Practice Problems: An Antibody Fv Against a Bacteroidota Thioredoxin Family Protein

Target, a thioredoxin family protein from Bacteroidota (possibly one domain of it): MNWLELNSESELSEIEKISFAHPVVVFKHSTRCPVSVFAKKTFEREWKMPQDEFPVYLLDLLSFRSVSNAVAEKFNVIHQSPQLIVLQNGKVIYAESHEAISANDAAKAASATVS
Starting antibody Fv, heavy then light variable domain: VH: QVQLVQSGAEVKKPGSSVKVSCKASGGTSSLYFDGWVRQAPGQGLEWVGSVLPTWGLINYARKFQGRVTITADKSSNIAYMELTSLRFEDTAVYYCARVSFGPPKSDEDFSLFLEDVWGQGTTVTVSS VL: QSALTQPPSASGSPGQSVTISCTGTYNDDKYIYFLSWYQQHAGKVPKLMIFEVNKRSSGVPDRFSGSKSGNTASLTVSGLQAEDEADYYCSSFNFGEMREVFGGGTKLTVL

Structure prediction before any mutation:
């Protein structure tokens, strides 16, 4: 899996723009959180969608807390760690956290909107 | 607090199999993993494998690959470790252990460590 | 795949300080809270003493302390007491690979 890095608040406008053409995945991740490490590993194993149609972004919460806060504010989603968000047309169409994160459910949500 | 109770001691012949159970009771966290560790007489601790049932994650030490199977039955809250093709050097005490975590608090991005609990151990003796 | 190396034995007199080393922790640096120390008295189950390099488990006296420098972790027992005589194991858990490694153990003798 080739993660795109989400390291700057300025990238959020571009991610929003991309979301009008492709569903966009944002994974909020903490490298010091066992739950987050397990959730990321499970997502990587189960995610089968082509990345040129479904860009996947990794947000390192410990290094880029201000970016994480900006995601929550811009897209009106309450912050959780770990958290998986799928954006389409500038809106959240899937959001789950901790053990409820499901690559299959996220892919289903993203695919329901691609014709 | 979680309590782990293991099945009783077993005497096995070389070439046979053993299946050790570990029943968990108490505790309310769904955020945990279970490890299996063994200790041969007079020897140190040796990791056998780990399971994380909530996420369906399992890994085994390379030494045991192909001979060990770790499973968990969520409905009964019992985990199992089965070791096949037993040899004399598999004589050991086998422990199950659970590490539990809490979800991060609202202003933190790391799990809260809750507990590390060990079962009483199961002695497996391989003897002809 | 990582190996953790401990001295096979250590000793000290009552009241002294003893440090037990654990080398080979470099692959776990970004997951510092993975590194643990266990105490095992003869015939007993292992007991977690230190987790996340330097945090004491509940009920562990403050004379037990942990530290790490580079790829070497250390358990220091100060004010040595007779009941500290036991085997001590370091361990490293890689949450990404769900893999644990134990050191070979150190037998601590109180003289």
């Amino acid at each position: 899996m080739n993660w795109l890095e989400l390291n700057s608040e300025s990238e959020l406008s571009e991610i929003e723009k991309i979301s009008f053409a492709h569903p966009v995945v944002v994974f909020k991740h903490s490298t010091r959180c066992p739950v987050s490490v397990f959730a990321k590993k499970t997502f990587e194993r189960e995610w089968k969608m082509p990345q040129d149609e479904f860009p996947v972004y990794l947000l390192d919460l410990l290094s880029f807390r201000s970016v994480s806060n900006a995601v929550a504010e811009k897209f009106n989603v309450i912050h959780q760690s770990p958290q998986l968000i799928v954006l389409q047309n500038g809106k959240v169409i899937y959001a789950e956290s901790h053990e409820a994160i499901s690559a299959n459910d996220a892919a289903k949500a993203a695919s329901a909107t691609v014709s | 607090q979680v309590q782990l109770v293991q099945s009783g001691a077993e005497v096995k012949k070389p070439g046979s199999s053993v299946k050790v159970s570990c029943k968990a009771s108490g505790g309310t966290s769904s955020l945990y993993f279970d490890g299996w560790v063994r200790q041969a007489p007079g020897q140190g601790l040796e990791w056998v494998g780990s399971v994380l049932p909530t996420w369906g994650l399992i890994n085994y030490a390379r030494k045991f690959q192909g001979r060990v199977t770790i499973t968990a039955d969520k409905s009964s809250n019992i985990a199992y470790m089965e070791l096949t093709s037993l040899r004399f050097e598999d004589t050991a005490v086998y422990y199950c252990a659970r590490v539990s975590f809490g979800p991060p608090k609202s202003d933190e991005d790391f799990s809260l460590f809750l507990e590390d609990v060990w079962g009483q151990g199961t002695t497996v003796t391989v003897s002809s | 795949q990582s190996a953790l190396t401990q001295p096979p034995s250590a000793s000290g007199s009552p009241g002294q300080s003893v440090t037990i080393s654990c080398t080979g922790t470099y692959n776990d640096d970004k997951y510092i809270y993975f590194l643990s120390w266990y105490q095992q008295h003869a015939g007993k189950v292992p007991k977690l003493m230190i987790f996340e390099v330097n945090k004491r488990s509940s009920g562990v006296p403050d004379r037990f302390s942990g530290s790490k420098s580079g790829n070497t972790a250390s358990l220091t027992v100060s004010g040595l007491q007779a009941e500290d005589e036991a085997d001590y194991y370091c361990s490293s858990f890689n949450f990404g690979e769900m893999r644990e490694v134990f050191g070979g153990g150190t037998k601590l003798t109180v003289l």

The site combines a helical stretch, P34 to R45, with nearby loops that include T31, R32, C33, H79, S81, H98 and E99. P34, V35, V37, F38 and A39 offer a greasy surface. K41 and R45 bring positive charge to one side, and E99 brings negative charge. Binder residues carry the prefix H: (heavy chain) or L: (light chain), and residues without a prefix belong to the target. Numbering runs sequentially along each chain. Every structure and every effect described here is computed, and nothing has been measured at the bench. Each variant is compared with the incumbent, the best design so far.

1. Problem: The starting design is the incumbent. In CDR-H3, H:D109 forms a salt bridge with R65 and H:F110 rests on R32. A variant carries H:L31I/H:D109E/H:F110Y/L:G96F. What happens to predicted affinity?
Solution: It stays about the same, so the incumbent remains. H:E109 loses the salt bridge, along with contacts to L61 and S81. In exchange, H:Y110 keeps R32 and adds P34, while L:F96 reaches V37 and retains its backbone H-bond to K41. H:I31 still covers V35 and E99. Gains and losses may roughly cancel.

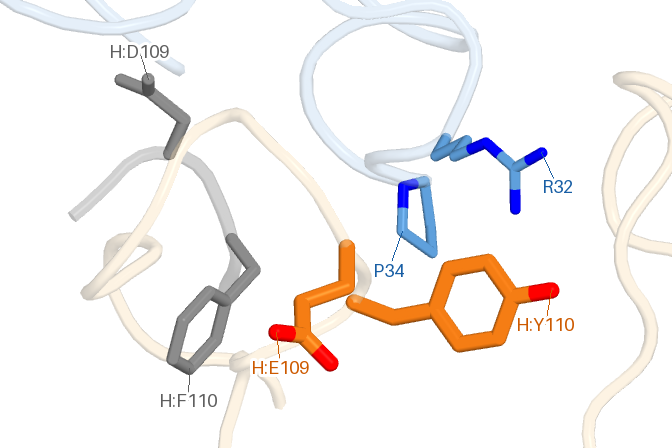
Close-up of H:F110Y and H:D109E near R32 and P34, with the old side chains gray, the new ones orange and the target's residues blue. Dashes in these pictures mark polar contacts in a single prediction; a bond that most other predictions lack is treated as absent in the text.

2. Problem: H:W55 in CDR-H2 lies across V35, F38, A39, T42 and E99, and its backbone bonds to R45. L:F95 in CDR-L3 touches P34 and F38. How does H:W55F/L:F95Y compare?
Solution: The variant is predicted to bind more tightly and becomes the incumbent. H:F55 is smaller but still aromatic. It stays on F38, A39 and E99, and the backbone here now H-bonds to T42 as well as R45. L:Y95 keeps both of its contacts. The extra backbone bond may help, but the two changes came together and cannot be credited separately.

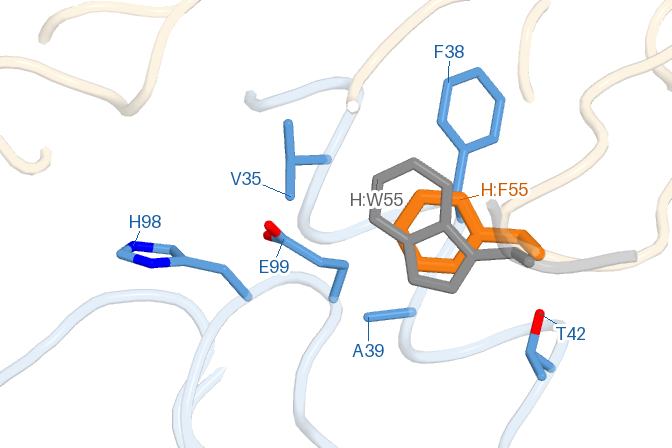
Close-up of H:W55F with V35, F38, A39, T42, H98 and E99.

3. Problem: H:S30 in CDR-H1 makes an H-bond to E99. In CDR-H2, H:L52 packs against F38 and H:G56 offers a backbone H-bond to R45. What does H:S30R/H:L52V/H:G56D do?
Solution: The modelled interface improves, and this variant is the new incumbent. H:R30 replaces the H-bond with a salt bridge to E99, a pairing of opposite charges that plausibly contributes. H:V52 still meets F38, and H:D56 keeps the backbone bond to R45. L:F34 also gains contact with P34. No variant isolates any of the three changes.

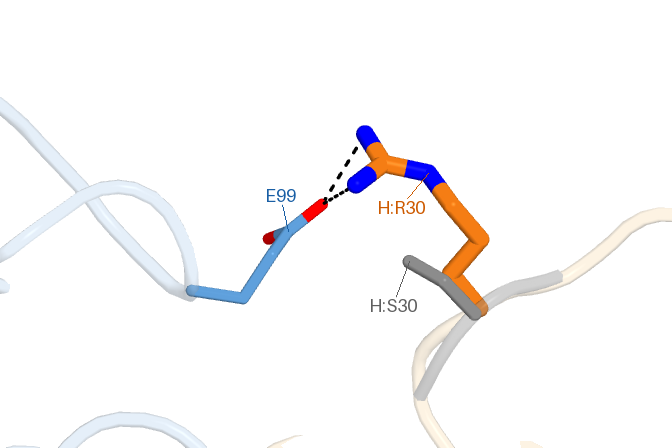
Close-up of H:S30R beside E99.

4. Problem: In the incumbent, H:F55 touches V35, F38, A39, H98 and E99. H:S106, in CDR-H3, has no steady contact. Does H:F55D/H:S106R help or hurt?
Solution: Predicted affinity falls sharply, and the incumbent stays. H:D55 holds no steady contact at all, and even its backbone bonds to T42 and R45 are gone. H:R106 comes only marginally near H79. A likely reason is that a negatively charged side chain suits neither the greasy helix face nor the neighboring acid E99, although H:S106R was changed at the same time.

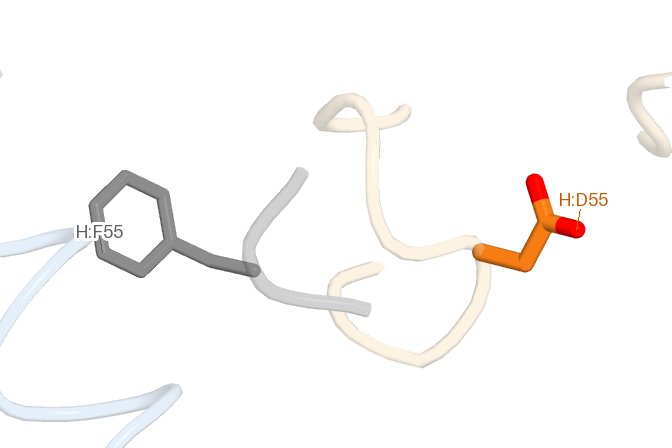
Close-up of H:F55D, where no target residue is close enough to be drawn.

5. Problem: Two nearby positions in CDR-H3 change in H:E108D/H:F110K. H:E108 has a salt bridge with R65, while H:F110 has only slight contact with S30 and R32. What should we expect?
Solution: The variant is predicted to bind about as well as the incumbent, which is kept. The shorter H:D108 no longer holds the salt bridge and only grazes L62 and R65. H:K110 sits loosely by R32, a residue of like charge. Since H:F110 had little contact to lose, the small effect is understandable.

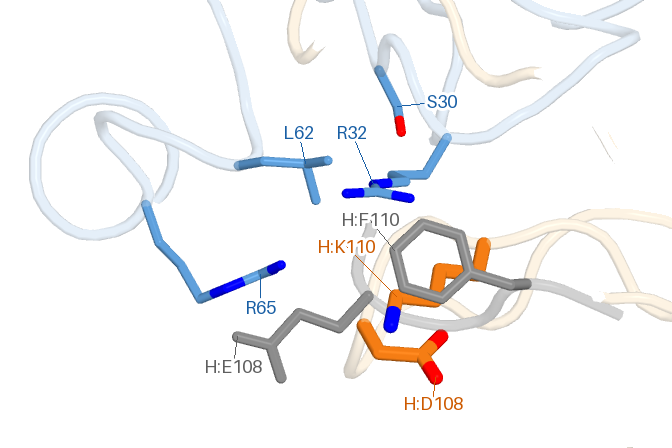
Close-up of H:E108D and H:F110K with S30, R32, L62 and R65.

6. Problem: H:L57, in CDR-H2, packs against F38 and K41, and H:P104, in CDR-H3, against H98. Both become other greasy residues in H:L57I/H:P104L. Is the interface altered?
Solution: There is no real shift in predicted affinity, and the incumbent holds. H:I57 makes the same two contacts as leucine did. H:L104 keeps H98 and adds V35, but H:L31 loses E99 and L:Y95 loses V37. Swapping one aliphatic side chain for another of similar size appears to be tolerated at H:57.

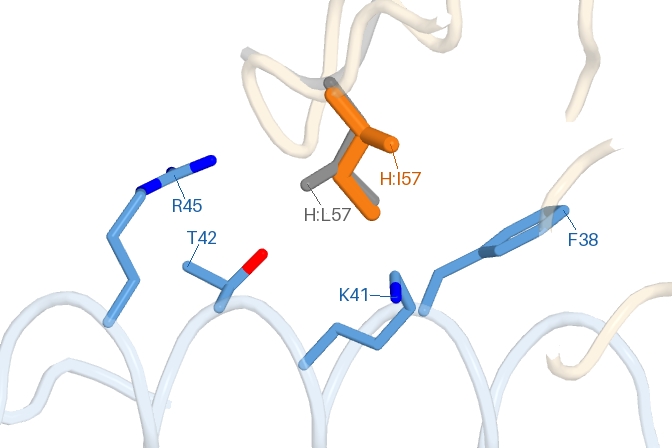
Close-up of H:L57I with F38, K41, T42 and R45.

7. Problem: Four contact residues change in H:R30K/H:F55L/H:L57F/L:Y31S. H:R30 pairs with E99, H:F55 and H:L57 both cover F38, and L:Y31 in CDR-L1 lies on V37. What is the result?
Solution: The variant is predicted to bind far more weakly, so it is not carried forward. H:K30 keeps the positive charge but has no steady contact with E99. H:L55 retains F38, T42 and the backbone bond to R45, but loses V35, A39, H98 and E99. H:F57 keeps only K41, and L:S31 has no steady contact. So much contact is lost that no single change can be blamed.

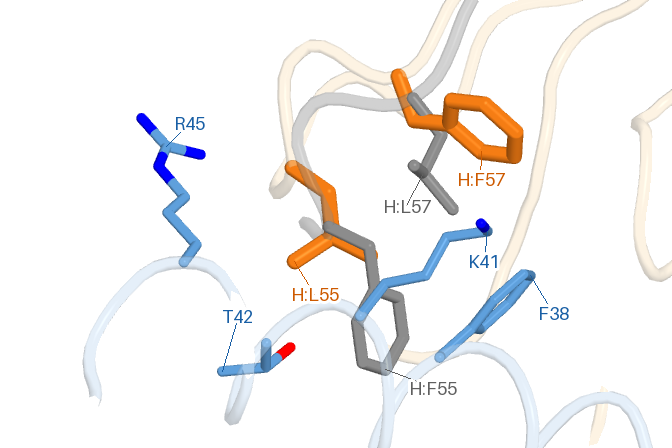
Close-up of H:F55L and H:L57F with F38, K41, T42 and R45.

8. Problem: H:L31I/H:T54S/H:P104G/H:F110Y touches all three heavy-chain loops. H:T54 packs against E99 and H:P104 against H98, while H:F110 is only loosely placed. Which way does the prediction move?
Solution: The modelled interface improves, and this variant becomes the incumbent. H:Y110 now packs against C33, V35 and H98, and H:F101 adds V35 and F38. H:I31 matches leucine's contacts. H:S54 and H:G104 give up most or all of theirs. Fuller aromatic contact in CDR-H3 may be the reason, but the changes are not separated.

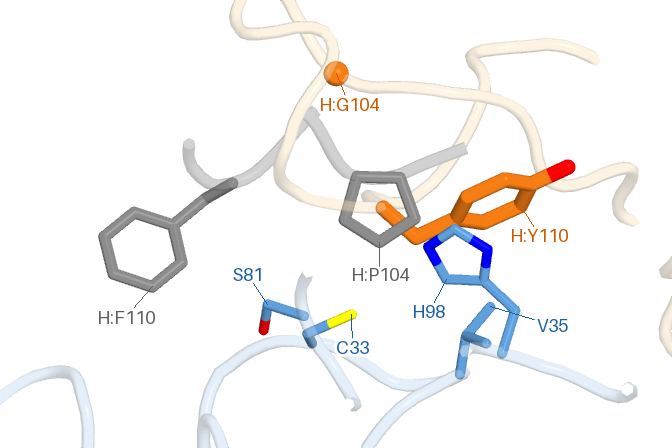
Close-up of H:F110Y and H:P104G with C33, V35, S81 and H98.

9. Problem: H:P103 in CDR-H3 makes no steady contact, whereas L:M98 in CDR-L3 packs against F38. What does H:P103L/L:M98I change?
Solution: Very little: predicted affinity is about level, and the incumbent stays. H:L103 gains H98, and L:I98 still covers F38. Against that, H:F101 loses F38, L:F34 loses P34 and L:Y95 loses V37. New contact at one point seems to be offset by losses elsewhere.

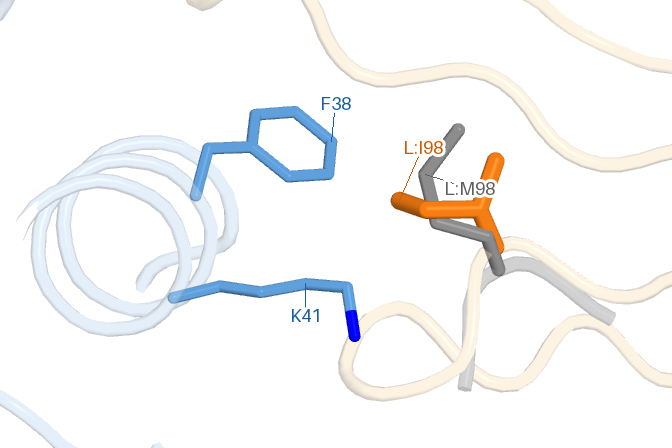
Close-up of L:M98I with F38 and K41.

10. Problem: Several positions change in H:V52T/H:F55H/H:D56E/L:F34Q, three of them toward more polar side chains. In the incumbent, H:V52 and H:F55 cover F38, H:D56 bonds to R45 through its backbone, and L:F34 packs against R32 and P34. Does the site accept this?
Solution: Predicted affinity drops steeply, and the incumbent is retained. H:H55 gains an H-bond to T42 but keeps packing only with F38. L:Q34 has no steady contact. H:E56 keeps its backbone bond yet lies near E46, a like charge, and H:R30 loses its salt bridge with E99. One polar bond probably cannot repay the lost greasy contact.

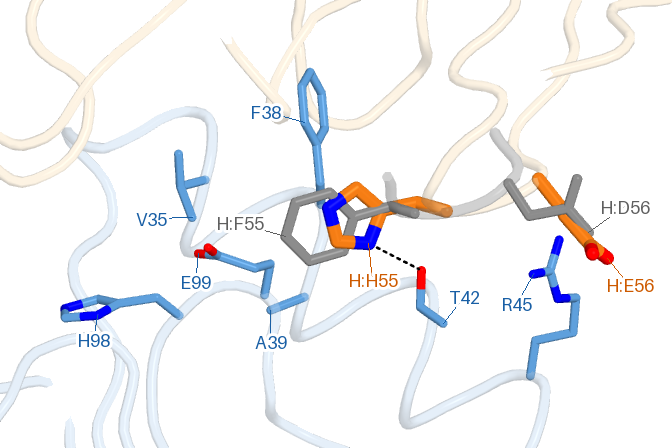
Close-up of H:F55H and H:D56E with V35, F38, A39, T42, R45, H98 and E99.

11. Problem: H:V52M/H:D109Q/H:Y110L tests one CDR-H2 position and two in CDR-H3. H:Y110 packs against C33, V35 and H98, and H:D109 only brushes S81. What follows?
Solution: The modelled interface deteriorates badly, leaving the incumbent in place. H:M52 still meets F38, but H:L110 keeps only C33, and H:F101 loses V35 and F38. H:Q109 has no steady contact. Losing an aromatic ring at H:110 is a plausible cause, though the other two changes may share it.

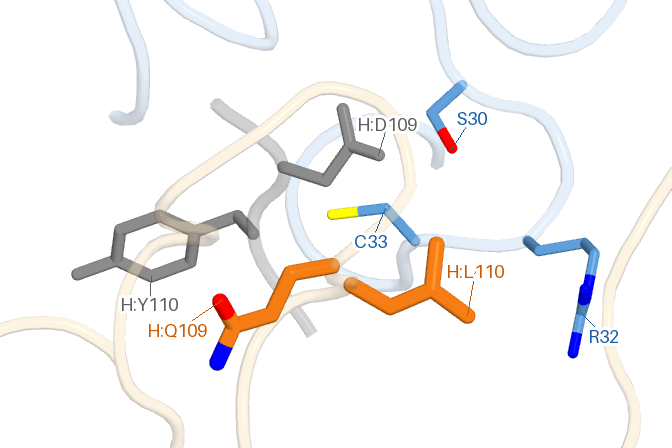
Close-up of H:Y110L and H:D109Q with S30, R32 and C33.

12. Problem: In H:I31L/H:F55Y/H:Y110F/H:L112P, two changes add or remove a ring hydroxyl, one exchanges aliphatic residues, and one puts proline at a CDR-H3 position without steady contact. How does the variant fare?
Solution: It is predicted to bind far more weakly, and the incumbent stands. H:Y55 keeps F38, A39, E99 and both backbone bonds, but loses V35 and H98. H:F110 keeps only C33, and H:F101 again loses V35 and F38. H:L31 loses E99. The contacts explain the fall only in part, and the proline's share is unknown.

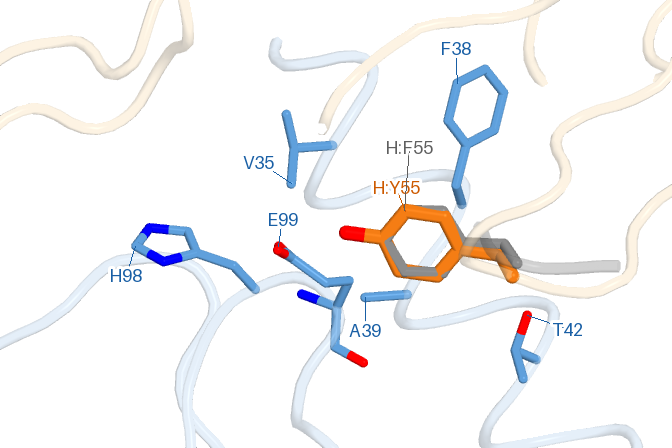
Close-up of H:F55Y with V35, F38, A39, T42, H98 and E99.

13. Problem: H:P103L/H:F113T/L:G96E changes two CDR-H3 residues without steady contacts, plus L:G96, whose backbone bonds to K41. What is the effect?
Solution: The prediction is essentially unchanged, and the incumbent remains. H:L103 packs against H98, H:T113 is as idle as phenylalanine was, and L:E96 adds V37 while keeping the backbone bond to K41. The added contacts bring no visible benefit, and nothing in the interface shows why.

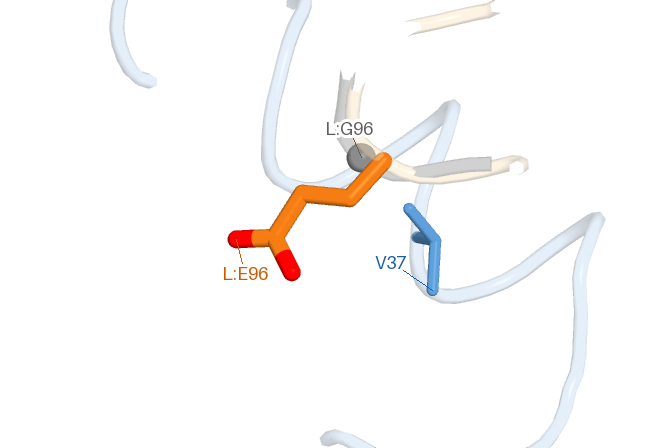
Close-up of L:G96E beside V37.

14. Problem: H:F55L/H:D109L places leucine at two positions, the aromatic anchor of CDR-H2 and an acid in CDR-H3 that barely meets S81. Can new greasy contact make up for the lost ring?
Solution: Not in the model: predicted affinity falls by a large margin, and the incumbent is kept. H:L109 gains L61, L62 and R65, plus a backbone H-bond to S30. H:L55 keeps F38 and the bond to R45, but loses V35, A39, H98, E99 and the bond to T42. The loss at H:55 probably outweighs the gain, though the pair was not split.

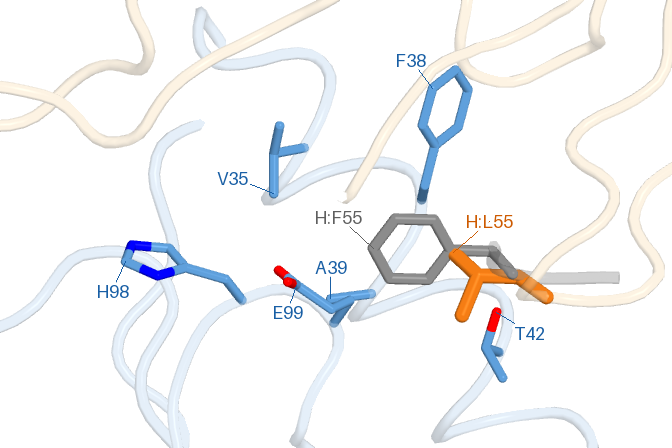
Close-up of H:F55L with V35, F38, A39, T42, H98 and E99.

The incumbent from Problem 8 is therefore the overall best, and it is predicted to bind far more tightly than the starting design.

Final design, heavy then light variable domain: VH: QVQLVQSGAEVKKPGSSVKVSCKASGGTSRIYFDGWVRQAPGQGLEWVGSVVPSFDLINYARKFQGRVTITADKSSNIAYMELTSLRFEDTAVYYCARVSFGPGKSDEDYSLFLEDVWGQGTTVTVSS VL: QSALTQPPSASGSPGQSVTISCTGTYNDDKYIYFLSWYQQHAGKVPKLMIFEVNKRSSGVPDRFSGSKSGNTASLTVSGLQAEDEADYYCSSFNYGEMREVFGGGTKLTVL

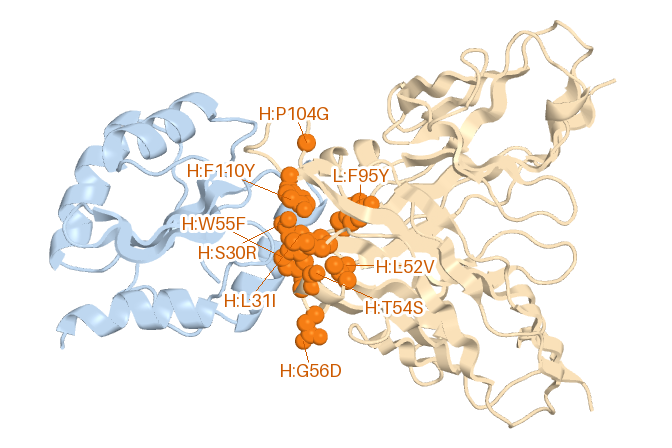
The whole final complex, with the target pale blue, the binder pale orange and the side chains that differ from the start shown as orange spheres.

What does this target want from a binder? The predictions favor an aromatic, greasy center on the helix, anchored at H:55. Phenylalanine is the best residue seen there. Aspartate, leucine, histidine and tyrosine all appeared in much weaker variants, though always alongside other changes. The H:52 and H:57 positions suit aliphatic side chains that cover F38, and leucine and isoleucine look interchangeable at H:57. Tyrosine at H:110 is favored when it reaches C33, V35 and H98, as it does in the final design; in the starting design the same residue brought no clear gain.

At the edge, arginine at H:30 pairs with E99, and lysine did not hold that contact. In the light chain, aromatic residues at L:34 and L:95 suit P34 and its neighbors, while glutamine at L:34 lost its contact. Backbone bonds from H:55 and H:56 to R45, and from L:96 to K41, are worth preserving. L:96 itself appears to tolerate varied side chains.

The predictions advise against placing charge or extra polarity at H:55, and against trading its ring for an aliphatic chain. They also caution that added contacts at H:103 or H:109 need not raise predicted affinity. Most changes were tested in groups, so these preferences are best treated as hypotheses to be tested one position at a time.